The target is the signal receiver domain of a two-component system response regulator from an unclassified Synechococcus. The binder, a nanobody, sits on a site formed mostly by helices, with some adjoining loop residues.

Target sequence: MSSALVAIVDDDPRIQELLGAELTDLDQPHCSYCSADALLTDINNSQPALIFLDVLMPGMGGMECLQHLRQQGFGGAVVMFSALNDAELQEQAKAAGANGWMLKAALFDNVEAVLNRYLPPA

Starting nanobody sequence: QVQLQESGGGLVQPGGSLRLSCAASGSVSSIFAVGWYRQAPGKQRELVAAIYYVGYIVYADSVKGRFTISRDNAKNTVYLQMNSLKPEDTAVYYCTARLFGRREHYWGQGTQVTVSS

Computed backbone of the complex, before any changes:
Amino acid sequence: MSSALVAIVDDDPRIQELLGAELTDLDQPHCSYCSADALLTDINNSQPALIFLDVLMPGMGGMECLQHLRQQGFGGAVVMFSALNDAELQEQAKAAGANGWMLKAALFDNVEAVLNRYLPPA
Amino acid sequence: QVQLQESGGGLVQPGGSLRLSCAASGSVSSIFAVGWYRQAPGKQRELVAAIYYVGYIVYADSVKGRFTISRDNAKNTVYLQMNSLKPEDTAVYYCTARLFGRREHYWGQGTQVTVSS
């Protein structure tokens, strides 16, 4: 695994804990944000190479967050994740510059595959 | 090691209900998640539902609103309440467990659910 930072953005602390546990088990450096605003405020300091970005959050949602990230020139990978199996929303995310999309039901078993795809090899 | 024993399968009419049980034994304190997968003849196994150690629950889209997963920690047992059953729910249902620090699933032997008039 890369020494690059992975960010988790989700307002549900259980998701942060579950995904964090997977990343810790893989020895992957990571940090968590409970909102899009928290991520955007810290993005220039943390400079993550990969962001797991929840679509549905209170306040600024993940789609709006993605737009802000790309408008600010963030060049890292963004993988959206959602409880919704919505093909239109997937296409909108891709058009807005997301590198990937995952259902939450599939995410926790596929974390290593996502890291291998979007981070450089160890 | 964790051993998983499923029960509760059977034949039921469309619209009916069944409750599957999965009793876990062995290193149960190390369980990260318990879930249900199903496999119909000629099809790939698919996730049905899972419950994680923190109480977070996921469902496949095809069963949302009809199936409910729950856990009884005192009995180390996970249940799948299956309501409003349809013929397309016919499959062998497997209980699975994943342990902390391990990515392999432990599997039960499976229990047949058949929805047919």

All structures here are predicted, and every outcome is a computed judgement of their interfaces rather than a measurement. Residues are numbered sequentially along each chain, not by an antibody scheme. Each variant mutates the working design, the best nanobody so far, and is compared with it.

## Variant 1

In the nanobody's CDR2, V54 rests against the target's R14, E17 and L18, and V58 against its A105, while F100 in CDR3 has no steady partner. What happens with V54T, V58E and F100R?

The modelled interface improves, and this becomes the working design. T54 keeps the same neighbours, E58 hydrogen-bonds to the backbone of the target's A105, and R100 lies against its A21 and forms a salt bridge with its D25. The nanobody's G55 gains a backbone hydrogen bond to the target's R14, while its Y53 and D61 lose theirs to the target's E17 and N85. The new charge pair is a plausible help, though no mutation is isolated.

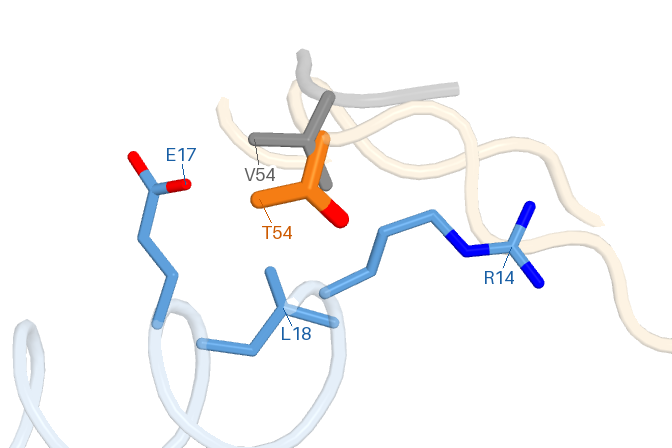
V54T beside the target's R14, E17 and L18, with the old side chain gray, the new one orange and target residues blue. These views use one predicted model apiece and draw its polar contacts as dashes; the discussion ignores those that don't recur across predictions.

## Variant 2

The nanobody's T54 contacts the target's R14, E17 and L18, and its Y56 lies on the target's I15, L18 and F108. How do T54K and Y56W fare?

The modelled interface deteriorates sharply, and the nanobody can no longer be placed reliably. Both side chains grow and may crowd the helix, and lysine could also be repelled by the target's R14.

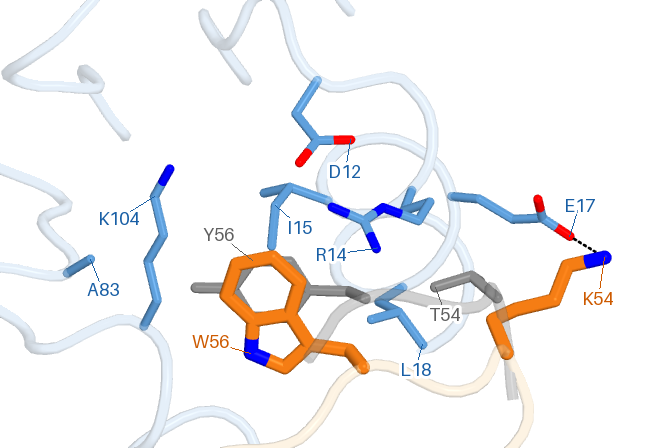
Y56W and T54K with the target's R14, I15, E17 and L18.

## Variant 3

In CDR3, R98 forms salt bridges with the target's E22 and D109, whereas R103 makes no lasting contact. What follows from R98I and R103I?

A large deterioration follows, leaving the modelled complex uncertain. Isoleucine cannot pair with acidic residues, so losing R98 is the likelier cause, although both mutations remove positive charge.

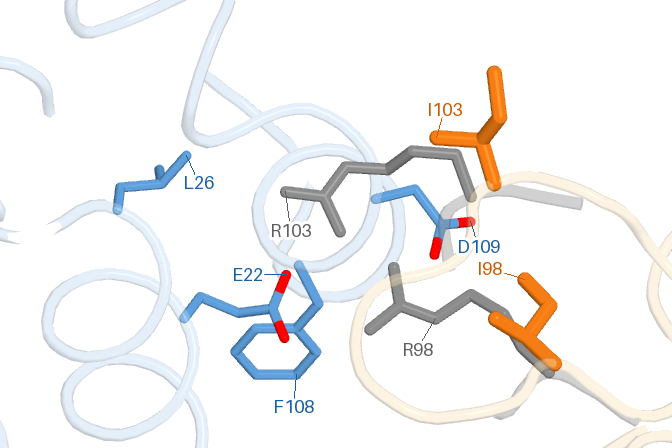
R98I and R103I laid onto the earlier design's pose, near the target's E22, F108 and D109.

## Variant 4

V34, in CDR1, has no steady contact with the target. What does V34S do?

The modelled interface is essentially unchanged, and the mutation is not kept. Serine makes no steady contact either, which probably explains the indifference.

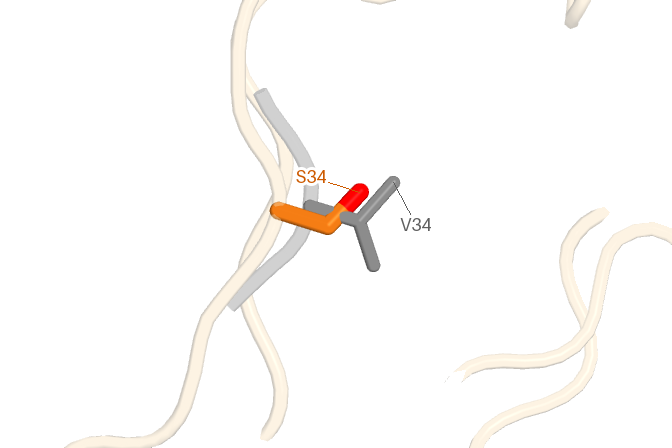
V34S, with no target residue close enough to be drawn.

## Variant 5

In CDR2, Y53 lies on the target's E17 and L18, T54 touches these and its R14, and the backbone of G55 hydrogen-bonds to that arginine. How does the loop respond to Y53H, T54W and G55Q?

The modelled interface deteriorates severely, and no trustworthy arrangement emerges. Tryptophan may be too bulky for position 54, but three adjacent changes could also reshape the loop.

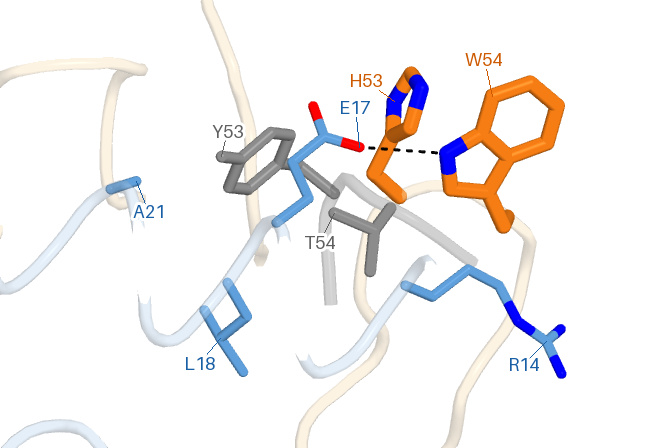
T54W and Y53H with the target's R14, E17, L18 and A21.

## Variant 6

The nanobody's V34 still has no regular partner, and its G55 bonds through the backbone to the target's R14. What comes of combining V34S with G55D?

The modelled interface improves, and both mutations join the working design. D55 retains the backbone bond, and the nanobody's Y56 now also touches the target's R14. Since V34S alone made little difference, G55D is probably responsible. A negative charge may suit the nearby arginine, although no salt bridge appears.

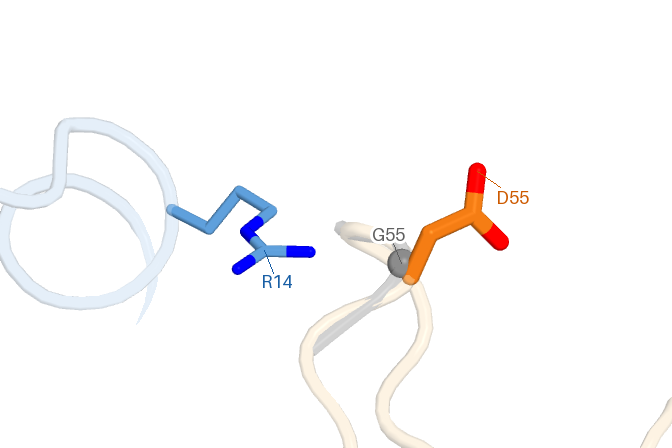
G55D beside the target's R14.

## Variant 7

The nanobody's Y56 covers the target's R14, I15, L18 and F108, and its R100 touches the target's A21 and pairs with D25. What is the effect of Y56F and R100Q?

Here the modelled interface deteriorates. F56 keeps the tyrosine's contacts and adds the target's K104, but Q100 has no stable partner. The lost salt bridge is the more apparent explanation, though the missing tyrosine hydroxyl may also matter.

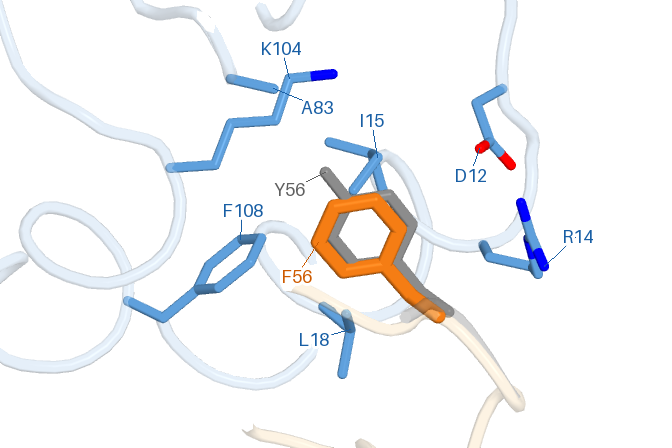
Y56F with the target's R14, I15, L18, K104 and F108.

## Variant 8

Y56 of the nanobody sits on the target's R14, I15, L18 and F108, while G101 in CDR3 only grazes the target's D25. Where do Y56D and G101K lead?

They lead to a steep deterioration of the modelled interface, with no dependable placement. Aspartate puts a short, charged group where a ring covered largely hydrophobic surface, which is probably costly. Replacing glycine may also restrict CDR3.

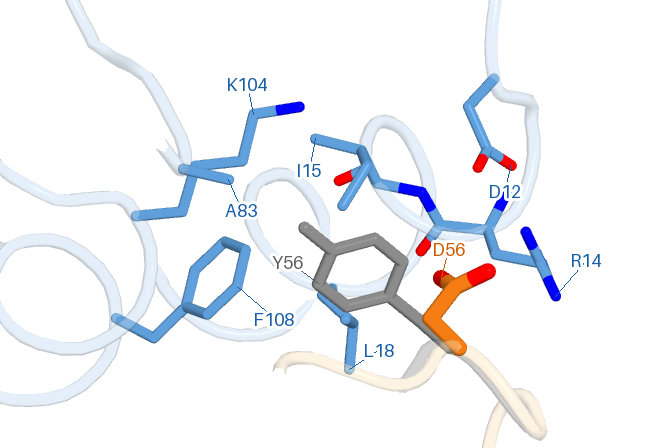
Y56D laid onto the earlier design's pose, near the target's R14, I15, L18 and F108.

## Variant 9

The nanobody's Y53 rests on the target's E17 and L18, and its R103 brushes the target's D109, N110, E112 and A113. What happens with Y53W and R103S?

The modelled interface deteriorates. W53 touches the target's E17 but leaves L18, S103 makes no steady contact, and the nanobody's E58 loses its bond to the target's A105. A poorer ring fit or less positive charge near an acidic patch could each account for this.

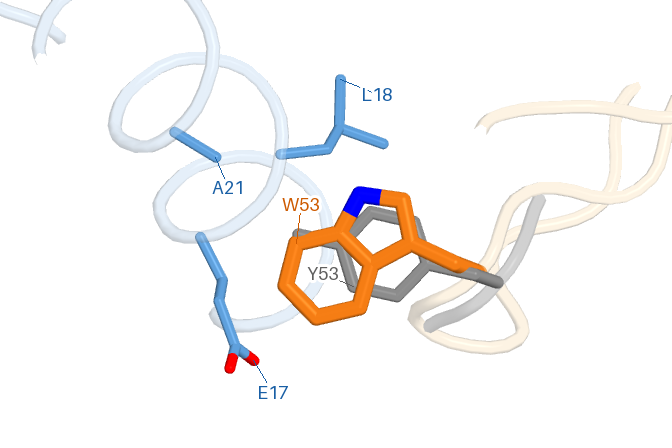
Y53W with the target's E17, L18 and A21.

## Variant 10

The backbone of the nanobody's D55 bonds to the target's R14. Its R98 pairs with the target's E22 and D109 and bonds to the backbone of F108. How do D55N and R98N compare?

The modelled interface deteriorates greatly. N55 only skims the target's R14, and N98 merely leans on its F108. The nanobody's A33 picks up the target's F108 and G101 gains a backbone bond to its D25, but Y56 loses F108 and E58 loses its bond to A105. Both mutations remove a charge that complements the target, and the vanished salt bridges probably matter most.

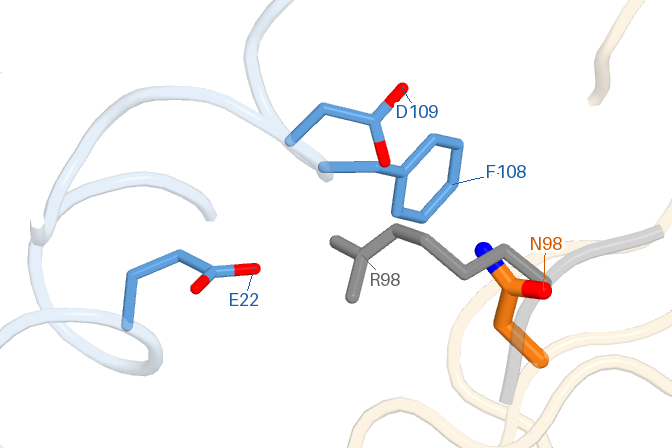
R98N with the target's E22, F108 and D109.

## Variant 11

A33, in CDR1, makes no steady contact with the target. What results from A33G?

The modelled interface improves, and the working design takes on G33. The glycine has no steady contact either, but the nanobody's T54 gains a hydrogen bond to the backbone of the target's R14. The effect seems indirect, perhaps because losing a methyl group lets neighbouring loops settle differently.

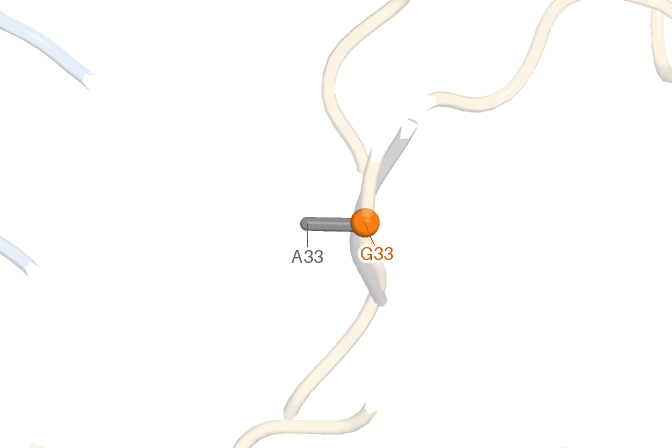
A33G, with no target residue near enough to be shown.

## Variant 12

F32 in CDR1 lies against the target's L18 and E22. In CDR2, D55 bonds through its backbone to the target's R14, and Y56 covers its R14, I15, L18 and F108. What do F32I, D55V and Y56E bring?

They bring a large deterioration of the modelled interface, and the nanobody's position becomes doubtful. Removing two aromatic rings from around the target's L18 and adding a charge there is a likely cause, though D55V may contribute.

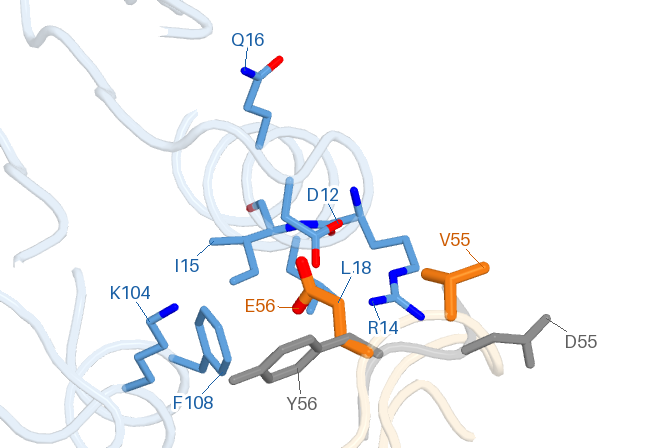
Y56E and D55V laid onto the earlier design's pose, near the target's R14, I15, L18 and F108.

## Variant 13

Y52 in CDR2 contacts the target's L18 and F108, and the nanobody's G101 lightly touches the target's E22 and D25. How do Y52K and G101D turn out?

The modelled interface deteriorates drastically, with no credible docking. Either mutation could be responsible, since lysine brings charge to a hydrophobic patch and aspartate approaches like charges.

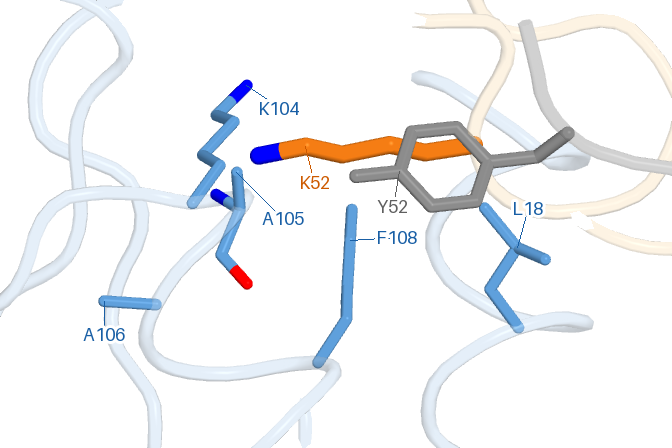
Y52K laid onto the earlier design's pose, near the target's L18, K104 and F108.

## Variant 14

The nanobody's F32 sits against the target's L18 and E22, and its D55 has a backbone bond to the target's R14. What changes with F32M and D55N?

The modelled interface deteriorates. M32 and N55 keep the same partners, so the contacts do not explain the result. Methionine may fit less snugly than a ring, or the charge at position 55 may be missed.

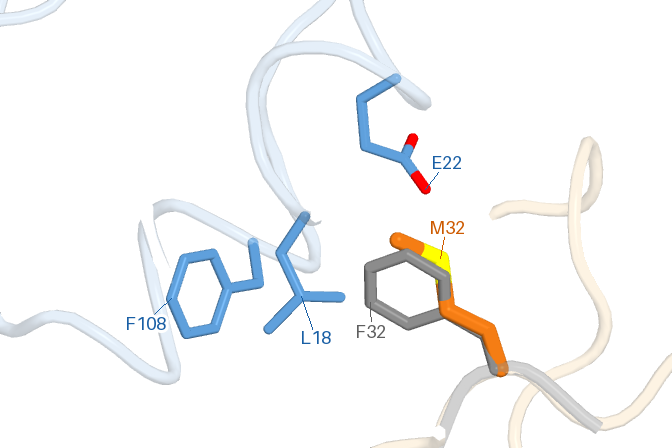
F32M with the target's L18, E22 and F108.

## Variant 15

The nanobody's R98 bridges to the target's E22 and D109 and bonds to the backbone of its F108. What does R98L do by itself?

The modelled interface deteriorates by a wide margin. L98 touches the target's F108 but makes none of the arginine's polar interactions. The nanobody's T54 also loses its bond to the target's R14, while G101 gains a backbone bond to the target's D25. This isolates position 98 and suggests, in line with the isoleucine and asparagine variants, that it needs a long, positive side chain.

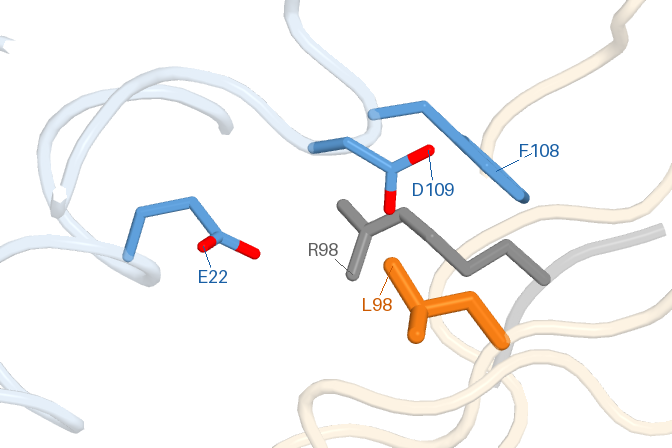
R98L with the target's E22, F108 and D109.

## Variant 16

The nanobody's Y52 lies on the target's L18 and F108, while R102 in CDR3 has no steady partner. What is the outcome of Y52F and R102E?

The modelled interface improves, and both mutations are carried forward. F52 adds the target's L107 to its contacts, while E102 remains without a partner. The nanobody's Y37, L47 and A50 now gather around the target's F108, although Y56 leaves it. T54 loses its bond to the target's R14, and R98 its salt bridge to the target's D109. Dropping the hydroxyl may let the hydrophobic surfaces nest more closely, but a contribution from R102E cannot be excluded.

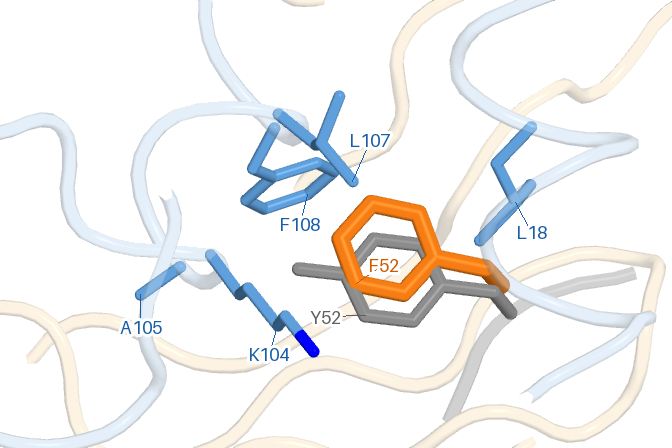
Y52F with the target's L18, L107 and F108.

## Variant 17

The nanobody's S34 just reaches the target's F108, and its Y56 rests on the target's R14, I15, L18 and K104. How do S34H and Y56L perform?

The modelled interface deteriorates. H34 still only brushes the target's F108, and L56 loses its K104 while keeping the other contacts. Leucine probably covers this surface less fully than tyrosine, though histidine may also fit poorly.

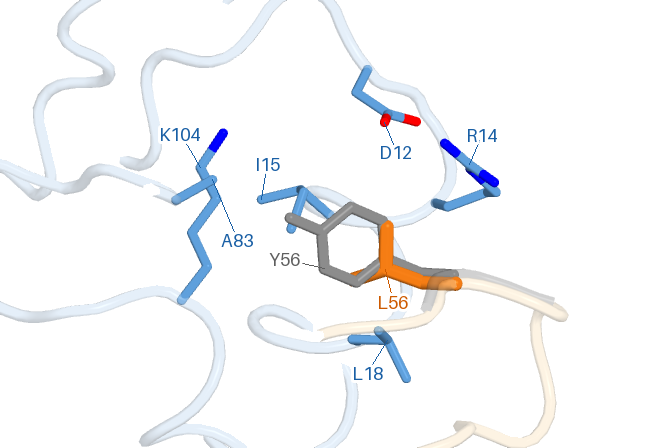
Y56L with the target's R14, I15, L18 and K104.

## The resulting design

The best design overall is variant 16, which carries A33G, V34S, Y52F, V54T, G55D, V58E, F100R and R102E. Its modelled interface is predicted with confidence and improves greatly on the starting one.

Final nanobody sequence: QVQLQESGGGLVQPGGSLRLSCAASGSVSSIFGSGWYRQAPGKQRELVAAIFYTDYIEYADSVKGRFTISRDNAKNTVYLQMNSLKPEDTAVYYCTARLRGEREHYWGQGTQVTVSS

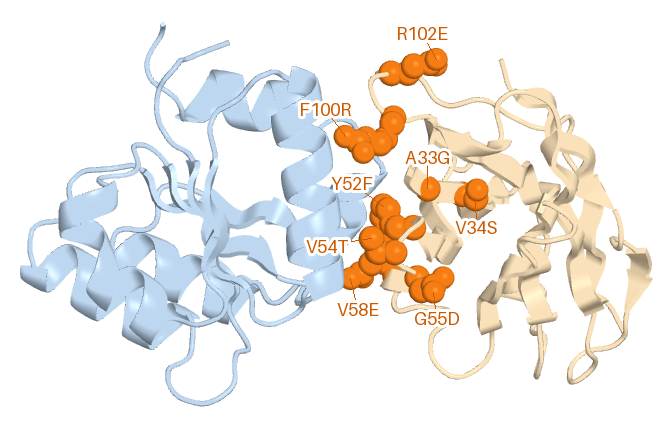
The whole final complex, with the target pale blue, the nanobody pale orange and side chains that differ from the start as orange spheres.

## What this target wants

The predictions favor a hydrophobic centre with matched charges around it. The target's L18 is covered by the nanobody's aromatic F32, F52, Y53 and Y56. The target's F108 is surrounded by the nanobody's F52, Y37, L47, A50, T96, R98 and H105.

Toward the target's acidic residues, the predictions favor arginines in CDR3. R98 pairs with the target's E22, R100 with its D25 and R103 with its E112, and the evidence is clearest for R98. Near the target's R14, the favored designs have a compact threonine at nanobody position 54 and aspartate at 55. Glycine is preferred to alanine at nanobody position 33.

The predictions argue most directly against replacing the nanobody's R98 with a shorter, uncharged residue. They also disfavor charge at its positions 52 and 56, bulk at 54, tryptophan at 53 or 56, charged replacements for G101 and loss of the ring at 32 or 56. Those cautions are less certain, because each comes from variants with several mutations.